# Side-chain requirements of a minibinder for a Bacillota NUDIX protein

A loop tyrosine, offering an aromatic ring, a hydroxyl and an accessible backbone, distinguished the binding site on this NUDIX domain-containing protein from Bacillota. The site also included a hydrophobic strand surface, a loop bearing histidine and isoleucines, and several acidic residues.

Target sequence: MHKVFGTKEDVEYTDREGAYLILVHDNQVGIIQTPKGFFLLGGGLENGESHIECIERECMEEAGCAVSVKGKICSAEAYCKHEIIGYFHPIQTYYIGELSSVVSTPSEKDHVFLWMEYDELKGKMYVDMQNWALEQCFKDADDK

Starting minibinder, 63 residues: QRFLSSEERMNDAAFYLMSKSDLQEIVAEVLGLSVDDPIIQSMSKSELIALLDAEDEAVRAAQ

All structures and binding outcomes described here came from prediction, not measurement.

In the starting model, binder helix 1 lay against target Tyr126, Phe39, Pro90 and the loop from His82 to Ile85, with further contacts from helices 2 and 4. Each variant was built on the current lead, initially this design. Mutated positions always belong to the binder, and their contact partners to the target.

## 1. N11L, L17M, E29R and S46R

Asn11 touched target Cys80 and Lys81, Leu17 met Phe39 and Pro90, and Ser46 hydrogen-bonded to Glu108; Glu29 had no stable partner. In essence, the mutations boosted predicted binding, and this variant became the current lead.

Leu11 lay against target Cys80 and His82, and Met17 against Pro90 and Val127. Arg29 bonded to the Ile84 backbone, while Arg46 formed salt bridges with Glu108 and Asp110. Matching that acidic loop plausibly helped, although no mutation was isolated.

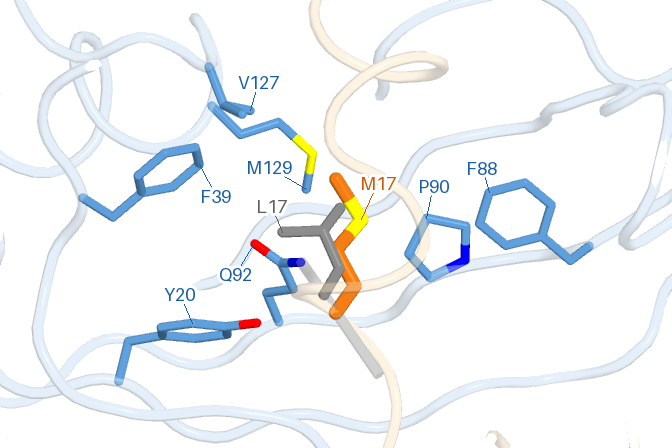
L17M near target Phe39, Pro90 and Val127, with the old side chain gray, the new one orange and target residues blue. Only one of the repeated predictions is pictured each time, with dashes for its possible hydrogen bonds; the text follows the consensus of the predictions, so the two can differ.

## 2. L4F, R9K, F15Y and M17F

Arg9 engaged target Tyr126 and Asp128, and Leu4 grazed Tyr126. Phe15 covered His82, Ile84 and Ile85, while Met17 met Pro90 and Val127. The variant was predicted to perform worse than the current lead.

Phe17 reached target Tyr20 and Phe39, but Tyr15 lost Ile84 and Lys9 kept only its packing against Tyr126. Positive charge alone apparently could not replace arginine's branched hydrogen-bonding group.

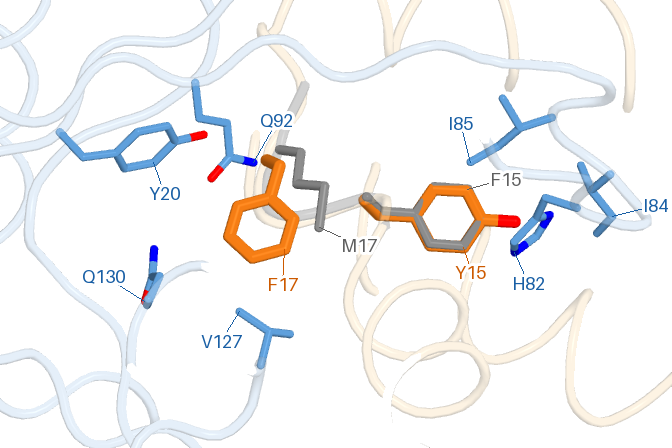
M17F and F15Y with target Tyr20, His82, Ile84, Ile85 and Val127.

## 3. R9N, M10L, K45R and D56N

Arg9 and Lys45 paired with target Asp128 and Glu58, respectively. Met10 touched Phe5, Ala78, Cys80 and Met129, and Asp56 bonded to His82. Compared with the current lead, the mutations produced looser modelled binding.

Those salt bridges and the His82 bond disappeared, and Leu10 retained only Cys80 and Met129. Shorter side chains at binder positions 9 and 10 may have lacked the necessary reach.

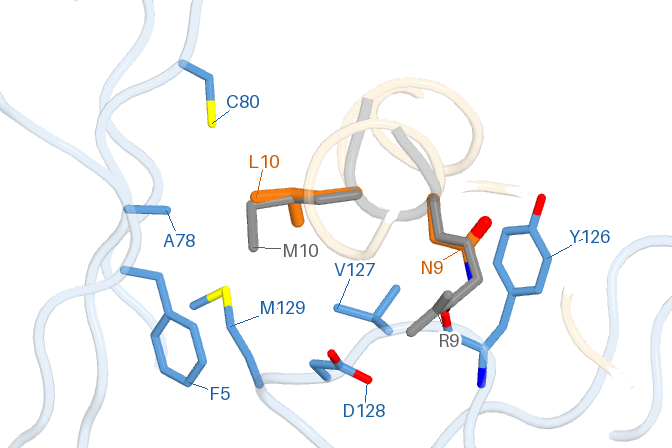
M10L and R9N with target Phe5, Ala78, Tyr126 and Asp128.

## 4. R9V, L11E, S19G and K20E

Arg9 held target Tyr126 and Asp128, Leu11 touched Cys80 and His82, and Ser19 and Lys20 adjoined Glu46. When binding was computed, the result was a large loss relative to the current lead.

Val9 made no polar contacts, Glu11 moved to target Lys81, and Gly19 scarcely reached the surface. Glu20 brought its negative charge near Glu46, so repulsion probably compounded the lost interactions.

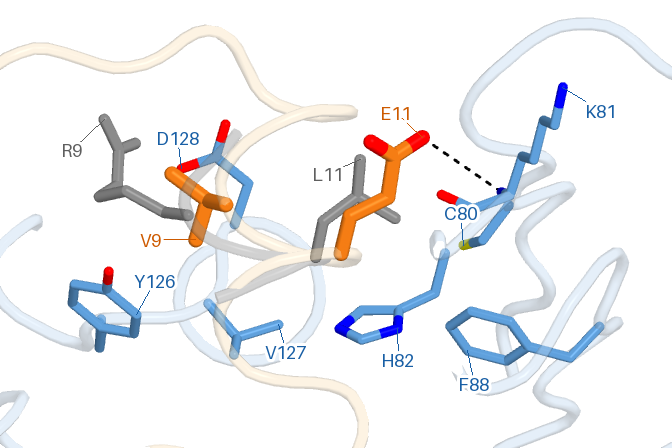
L11E and R9V with target Lys81, His82, Tyr126 and Asp128.

## 5. D12G, S19V, R29P and E55A

Asp12 linked target Lys36 and Tyr126, Ser19 rested on Gly44 and Glu46, and Arg29 and Glu55 contacted Ile84. The predicted effect was much weaker binding.

Gly12 kept only a backbone bond to target Lys36, while Pro29 and Ala55 lost Ile84. Val19 preserved its packing, but neighbouring hydrogen bonds to Glu46 were lost. Removing the aspartate's carboxylate and placing proline in a helix could both have contributed.

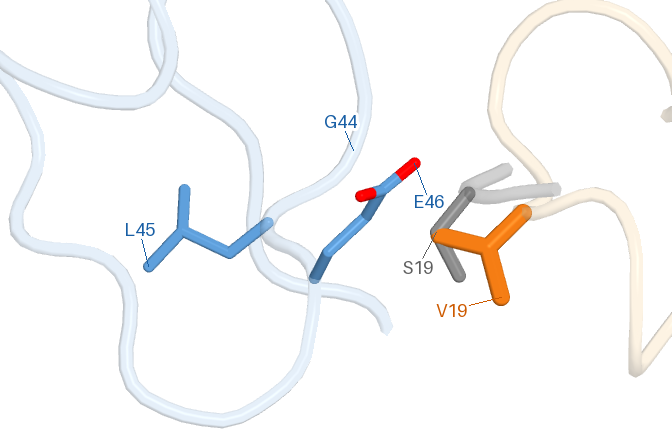
S19V with target Gly44, Leu45 and Glu46.

## 6. R9G, M17Y, D56I and Q63T

Arg9 engaged target Tyr126 and Asp128, Met17 touched Pro90 and Val127, Asp56 bonded to His82, and Gln63 brushed Glu83. What the mutations did was sharply reduce predicted binding.

Tyr17 exchanged target Pro90 for Gln92, and Ile56 lay against His82 and Ile84. Gly9 hardly reached Tyr126, and binder Asp12 lost its side-chain bonds to Lys36 and Tyr126, suggesting that this side of helix 1 had loosened.

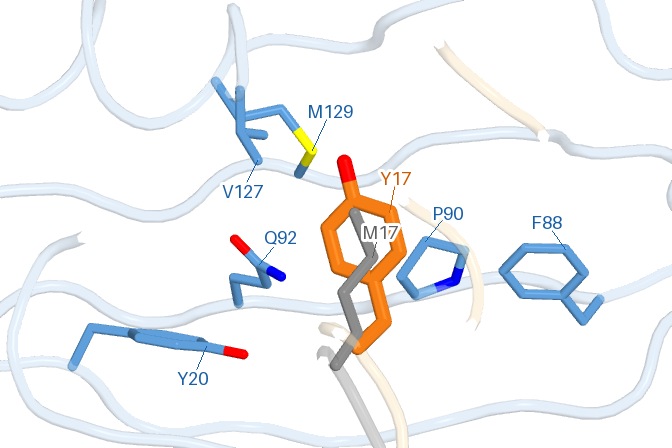
M17Y with target Pro90, Gln92 and Val127.

## 7. R9E, L11N, M17F and K20R

Arg9 paired with target Asp128, Leu11 met Cys80 and His82, Met17 touched Pro90 and Val127, and the Lys20 backbone bonded to Glu46. In the model, this variant performed far worse than the current lead.

Phe17 broadened its packing and Arg20 kept the backbone bond, but Asn11 lost target His82. Glu9 now faced Asp128, probably turning attraction into repulsion.

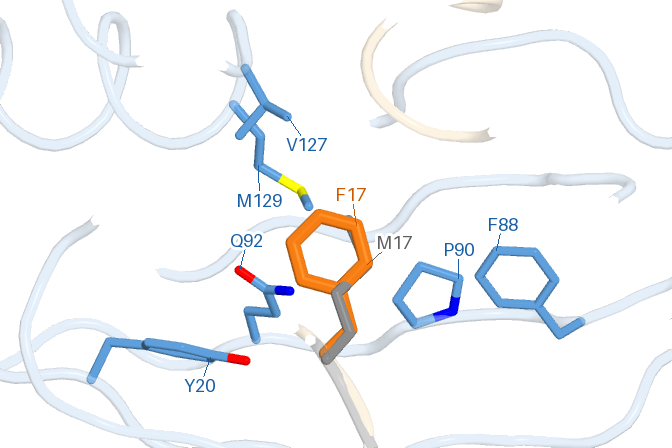
M17F with target Phe88, Pro90, Gln92 and Val127.

## 8. L11N, R29E, D36N and R46L

Leu11 contacted target Cys80 and His82, Arg29 bonded to Ile84, and Arg46 paired with Glu108 and Asp110; Asp36 had no regular partner. These mutations gave looser predicted binding than the current lead.

Asn11 traded target His82 for Lys81, Glu29 disengaged, and Leu46 touched only His111. Since Met17 remained, the result suggested that positions 11, 29 or 46 had contributed to the gain in variant 1.

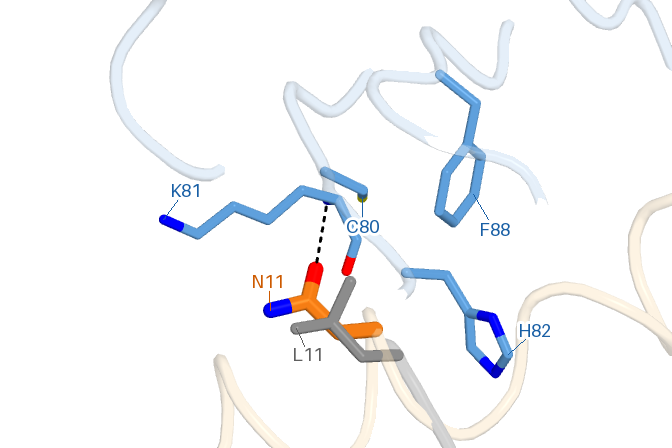
L11N with target Cys80, Lys81 and His82.

## 9. A14Y, F15L, R46Q and E55S

Ala14 sat against target Phe88, Phe15 and Glu55 shared Ile84, and Arg46 paired with Glu108 and Asp110. Computed binding showed a large loss relative to the current lead.

Tyr14 reached target Arg16 and Pro90, Leu15 kept only Ile85, and Gln46 exchanged the salt bridges for a bond to His111. Other helix 1 contacts also lapsed, perhaps because the tyrosine needed more room than was available.

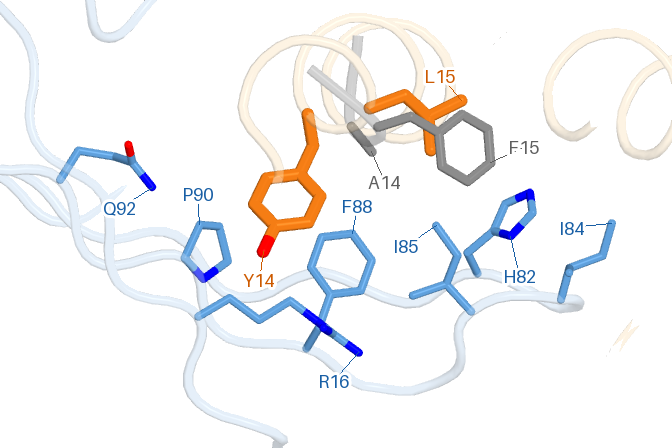
A14Y and F15L with target Arg16, Ile85, Phe88 and Pro90.

## 10. R9W, L11A, F15L and K20R

Arg9 held target Tyr126 and Asp128, Leu11 and Phe15 both touched His82, and Lys20 bonded through its backbone to Glu46. The expected effect was that binding became much weaker.

Arg20 preserved its bond, but Trp9 found no lasting partner, Ala11 only skimmed the target, and Leu15 retained just Ile85. Helix 1 seemed to have lost support at both Tyr126 and the His82 loop of the target.

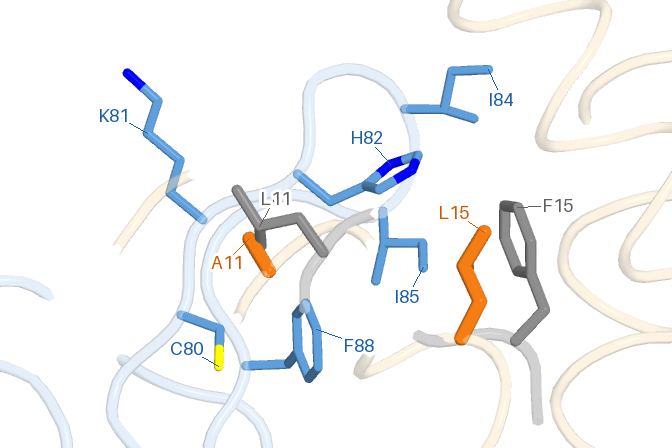
L11A and F15L with target Cys80, His82, Ile84 and Ile85.

## 11. L4S, R9M, F15I and M17N

Leu4 grazed target Tyr126, Arg9 engaged Tyr126 and Asp128, Phe15 covered the His82 loop, and Met17 met Pro90 and Val127. Taken together, the mutations greatly reduced predicted binding.

The binder could not be placed reliably, so no new contacts could be assigned to explain the result.

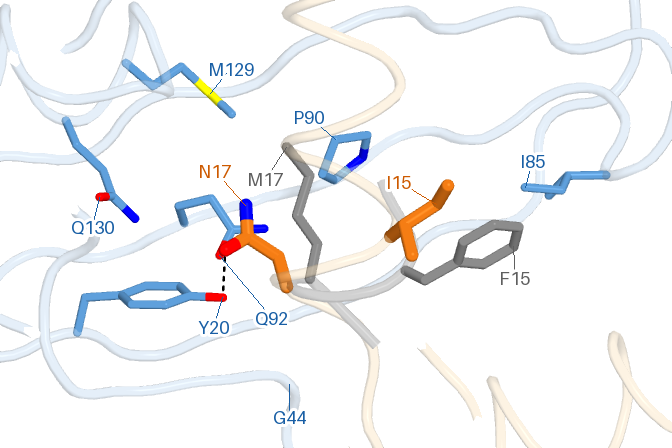
M17N and F15I with target Tyr20, Ile85 and Pro90.

## 12. S6G, M18L, D56L and V59I

Ser6 bonded to target Asp128, Met18 touched Arg16 and Ile85, Asp56 contacted His82 and Ile84, and Val59 met Glu83. The variant was predicted to perform better than the current lead and replaced it.

Leu56 spread across target His82, Glu83 and Ile84, Ile59 met Ile84, and binder Arg60 gained a salt bridge with Glu83. Leu18 kept the same partners, while Gly6 gave up the hydrogen bond. Closer nonpolar packing by helix 4 was a plausible explanation, though not separately tested.

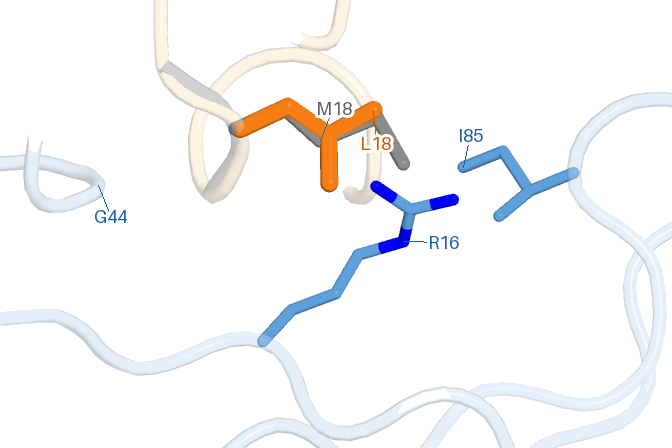
M18L with target Arg16, Gly44 and Ile85.

## 13. L11R, R46Q, D53F and R60I

Leu11 touched target Cys80 and His82, Asp53 brushed Lys36, and Arg46 and Arg60 paired with Asp110 and Glu83, respectively. Relative to the current lead, the mutations produced looser modelled binding.

Arg11 took over target Glu83 but left Cys80, and Phe53 leaned on Lys36. These gains apparently did not offset the salt bridges lost at binder positions 46 and 60.

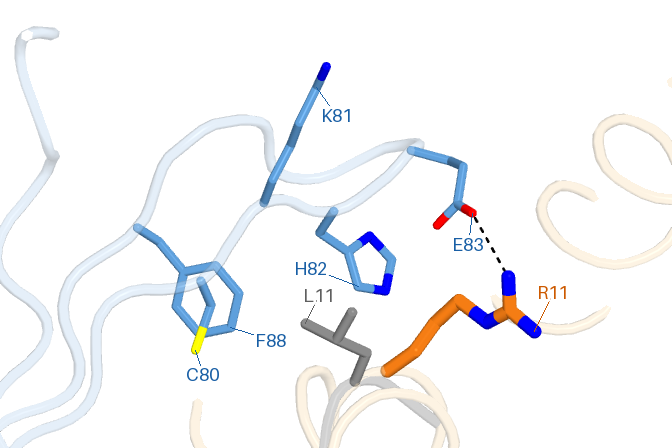
L11R with target Cys80, His82 and Glu83.

## 14. R9F, L11F, Y16R and M17Q

Arg9 held target Tyr126 and Asp128, Leu11 met Cys80 and His82, Tyr16 touched Lys36 and Phe39, and Met17 rested on Pro90. The binding prediction returned a large loss against the current lead.

Phe9 merely touched target Asp128, Phe11 lost Cys80, and Gln17 moved to Val127. The binder's new Arg16 bonded to His111, probably too little compensation for the disruption along helix 1.

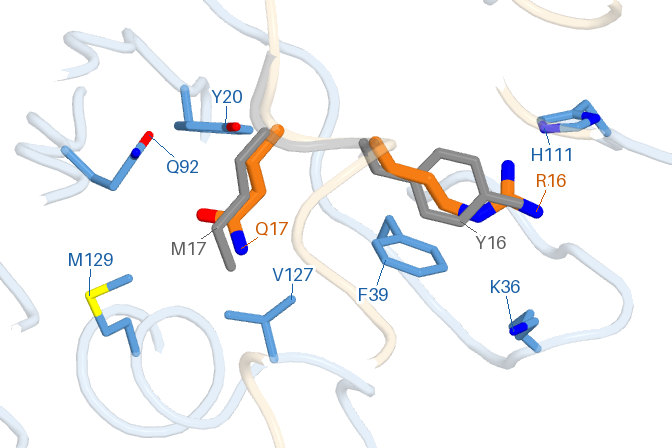
Y16R and M17Q with target Lys36, Phe39, His111 and Val127.

## 15. L4M, G6F, A14D and I59V

Ala14 lay against target Phe88 and Ile59 against Ile84, while Leu4 and Gly6 grazed Tyr126 and Asp128, respectively. Binding was predicted to become much weaker.

Met4, Phe6 and Val59 made no stable contacts. Asp14 paired with target Lys36 and touched Phe39 and Tyr126, while binder Arg9 lost Tyr126. A charge at this nonpolar position may have forced the helix to reseat.

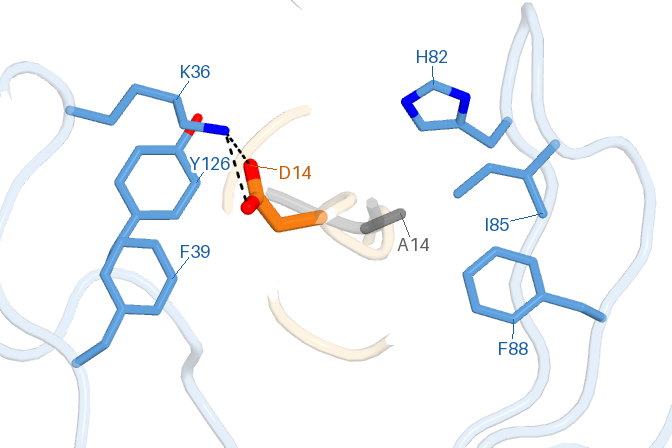
A14D with target Lys36, Phe39, Phe88 and Tyr126.

## 16. L11N, M17F, I26L and L56D

Leu11 and Leu56 packed against the target's His82 loop, which Ile26 only brushed, and Met17 touched Pro90. The net effect was to reduce predicted binding.

Asn11 moved to target Lys81, Asp56 kept only His82, and binder Arg46 and Arg60 lost their salt bridges. Phe17 gained Phe88, Gln92, Val127 and Met129, but this wider packing seemingly could not cover the losses.

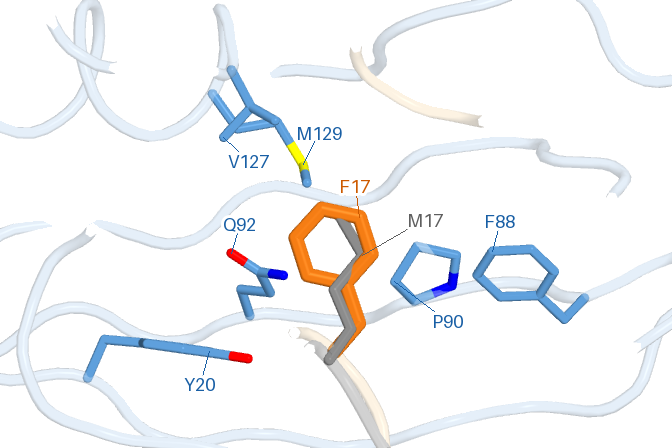
M17F with target Phe88, Pro90, Val127 and Met129.

## 17. R9K, Y16W, D22Y and R60H

Arg9, Asp22 and Arg60 formed salt bridges with target Asp128, Arg16 and Glu83, respectively, and binder Tyr16 touched Lys36 and Phe39. As modelled, the variant performed worse than the current lead.

Lys9 only rested on target Tyr126, Tyr22 lay against Arg16, His60 hydrogen-bonded to Glu83, and Trp16 moved to His111. Losing the charge pairs was a likely cause.

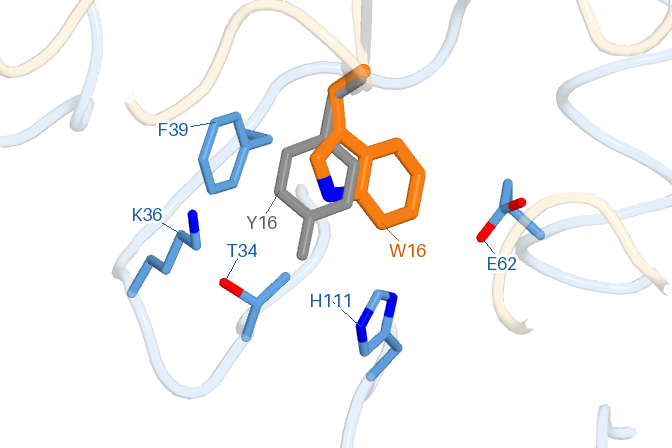
Y16W with target Lys36, Phe39 and His111.

## 18. R9Y, R29Y, D53W and E55I

Arg9 engaged target Tyr126 and Asp128, Arg29 and Glu55 contacted Ile84, and Asp53 grazed Lys36. The mutations produced far looser computed binding than the current lead.

The binder shifted on the target, with Tyr9 lying among Phe5, Ala78, Cys80, Asp128 and Met129. Trp53 met Lys36 and Ile55 kept Ile84, but Tyr29 disengaged. Aromatic packing appeared a poor substitute for the arginines' polar bonds.

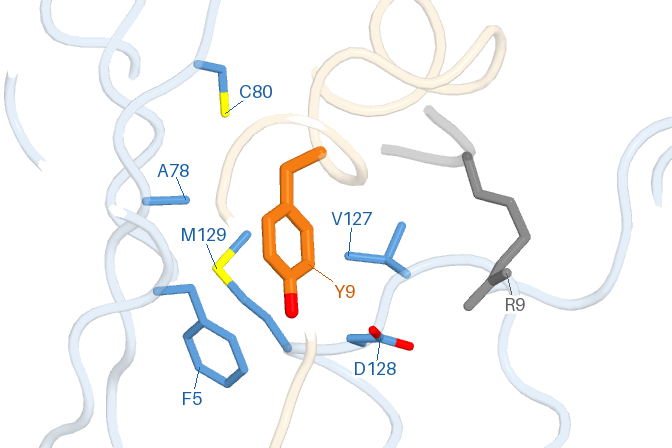
R9Y with target Phe5, Ala78, Asp128 and Met129, the old binder superimposed on the new pose.

## 19. L4P, R9Y, R46H and L56W

Leu4 brushed target Tyr126, Arg9 and Arg46 paired with Asp128 and Asp110, respectively, and Leu56 covered His82 through Ile84. Predicted binding showed a large loss relative to the current lead.

Trp56 kept the same partners, and His46 bonded to target Glu62 and His111. Tyr9 only touched Asp128, while binder Asp12 lost its bonds to Lys36 and Tyr126, again implicating the polar contacts of helix 1.

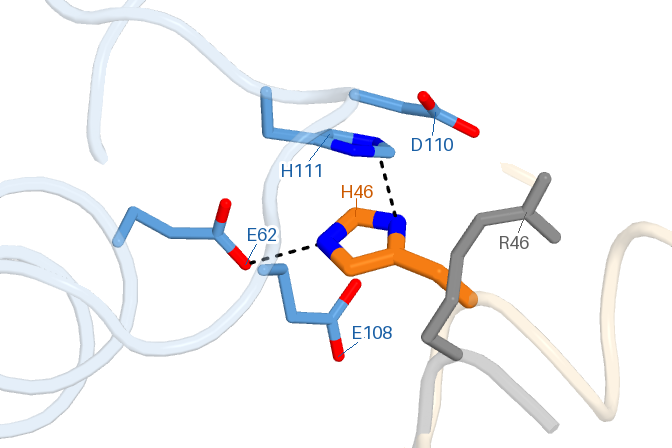
R46H with target Glu62, Glu108, Asp110 and His111.

## The resulting design and the target's preferences

Variant 12 was the best overall, with better predicted binding than the start and a confidently modelled interface. It carried N11L, L17M, E29R and S46R together with S6G, M18L, D56L and V59I.

Final sequence: QRFLSGEERMLDAAFYMLSKSDLQEIVARVLGLSVDDPIIQSMSKRELIALLDAELEAIRAAQ

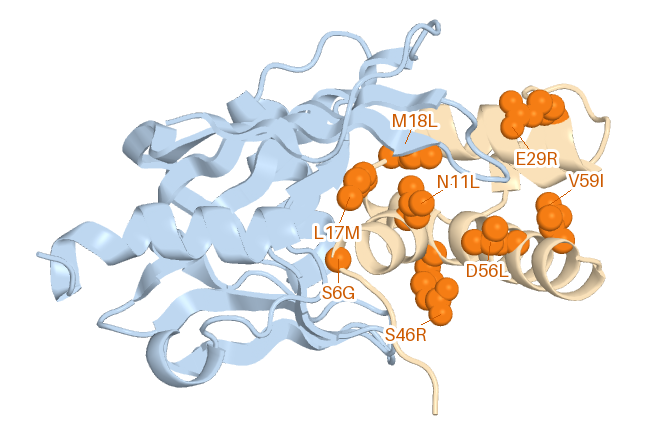
The final complex, with the target pale blue, the binder pale orange and side chains differing from the start as orange spheres.

Because mutations always came in groups, preferences at single positions remained inferences. The predictions most consistently favored binder Arg9, bonded to the target's Tyr126 backbone and paired with Asp128; every variant replacing it fared worse, even with lysine. Nearby, they favored an aspartate at 12 for target Lys36 and Tyr126. The nonpolar face of helix 1 did best with leucine at 11, a small alanine at 14, phenylalanine at 15 against the His82 loop, tyrosine at 16 against Lys36 and Phe39, and a flexible methionine at 17 against Pro90.

Beyond that helix, the predictions favored aliphatic residues at binder positions 56 and 59 against target Ile84, with arginine at 29 bonding to its backbone. They also favored complementary charges: binder Asp22, Lys45, Arg46 and Arg60 opposite target Arg16, Glu58, Asp110 and Glu83, respectively. They disfavored acidic residues at binder positions 9 and 20, bulk or charge at 14, smaller side chains at 11 and 15, and aromatic or amide replacements at 17, even where these added contacts.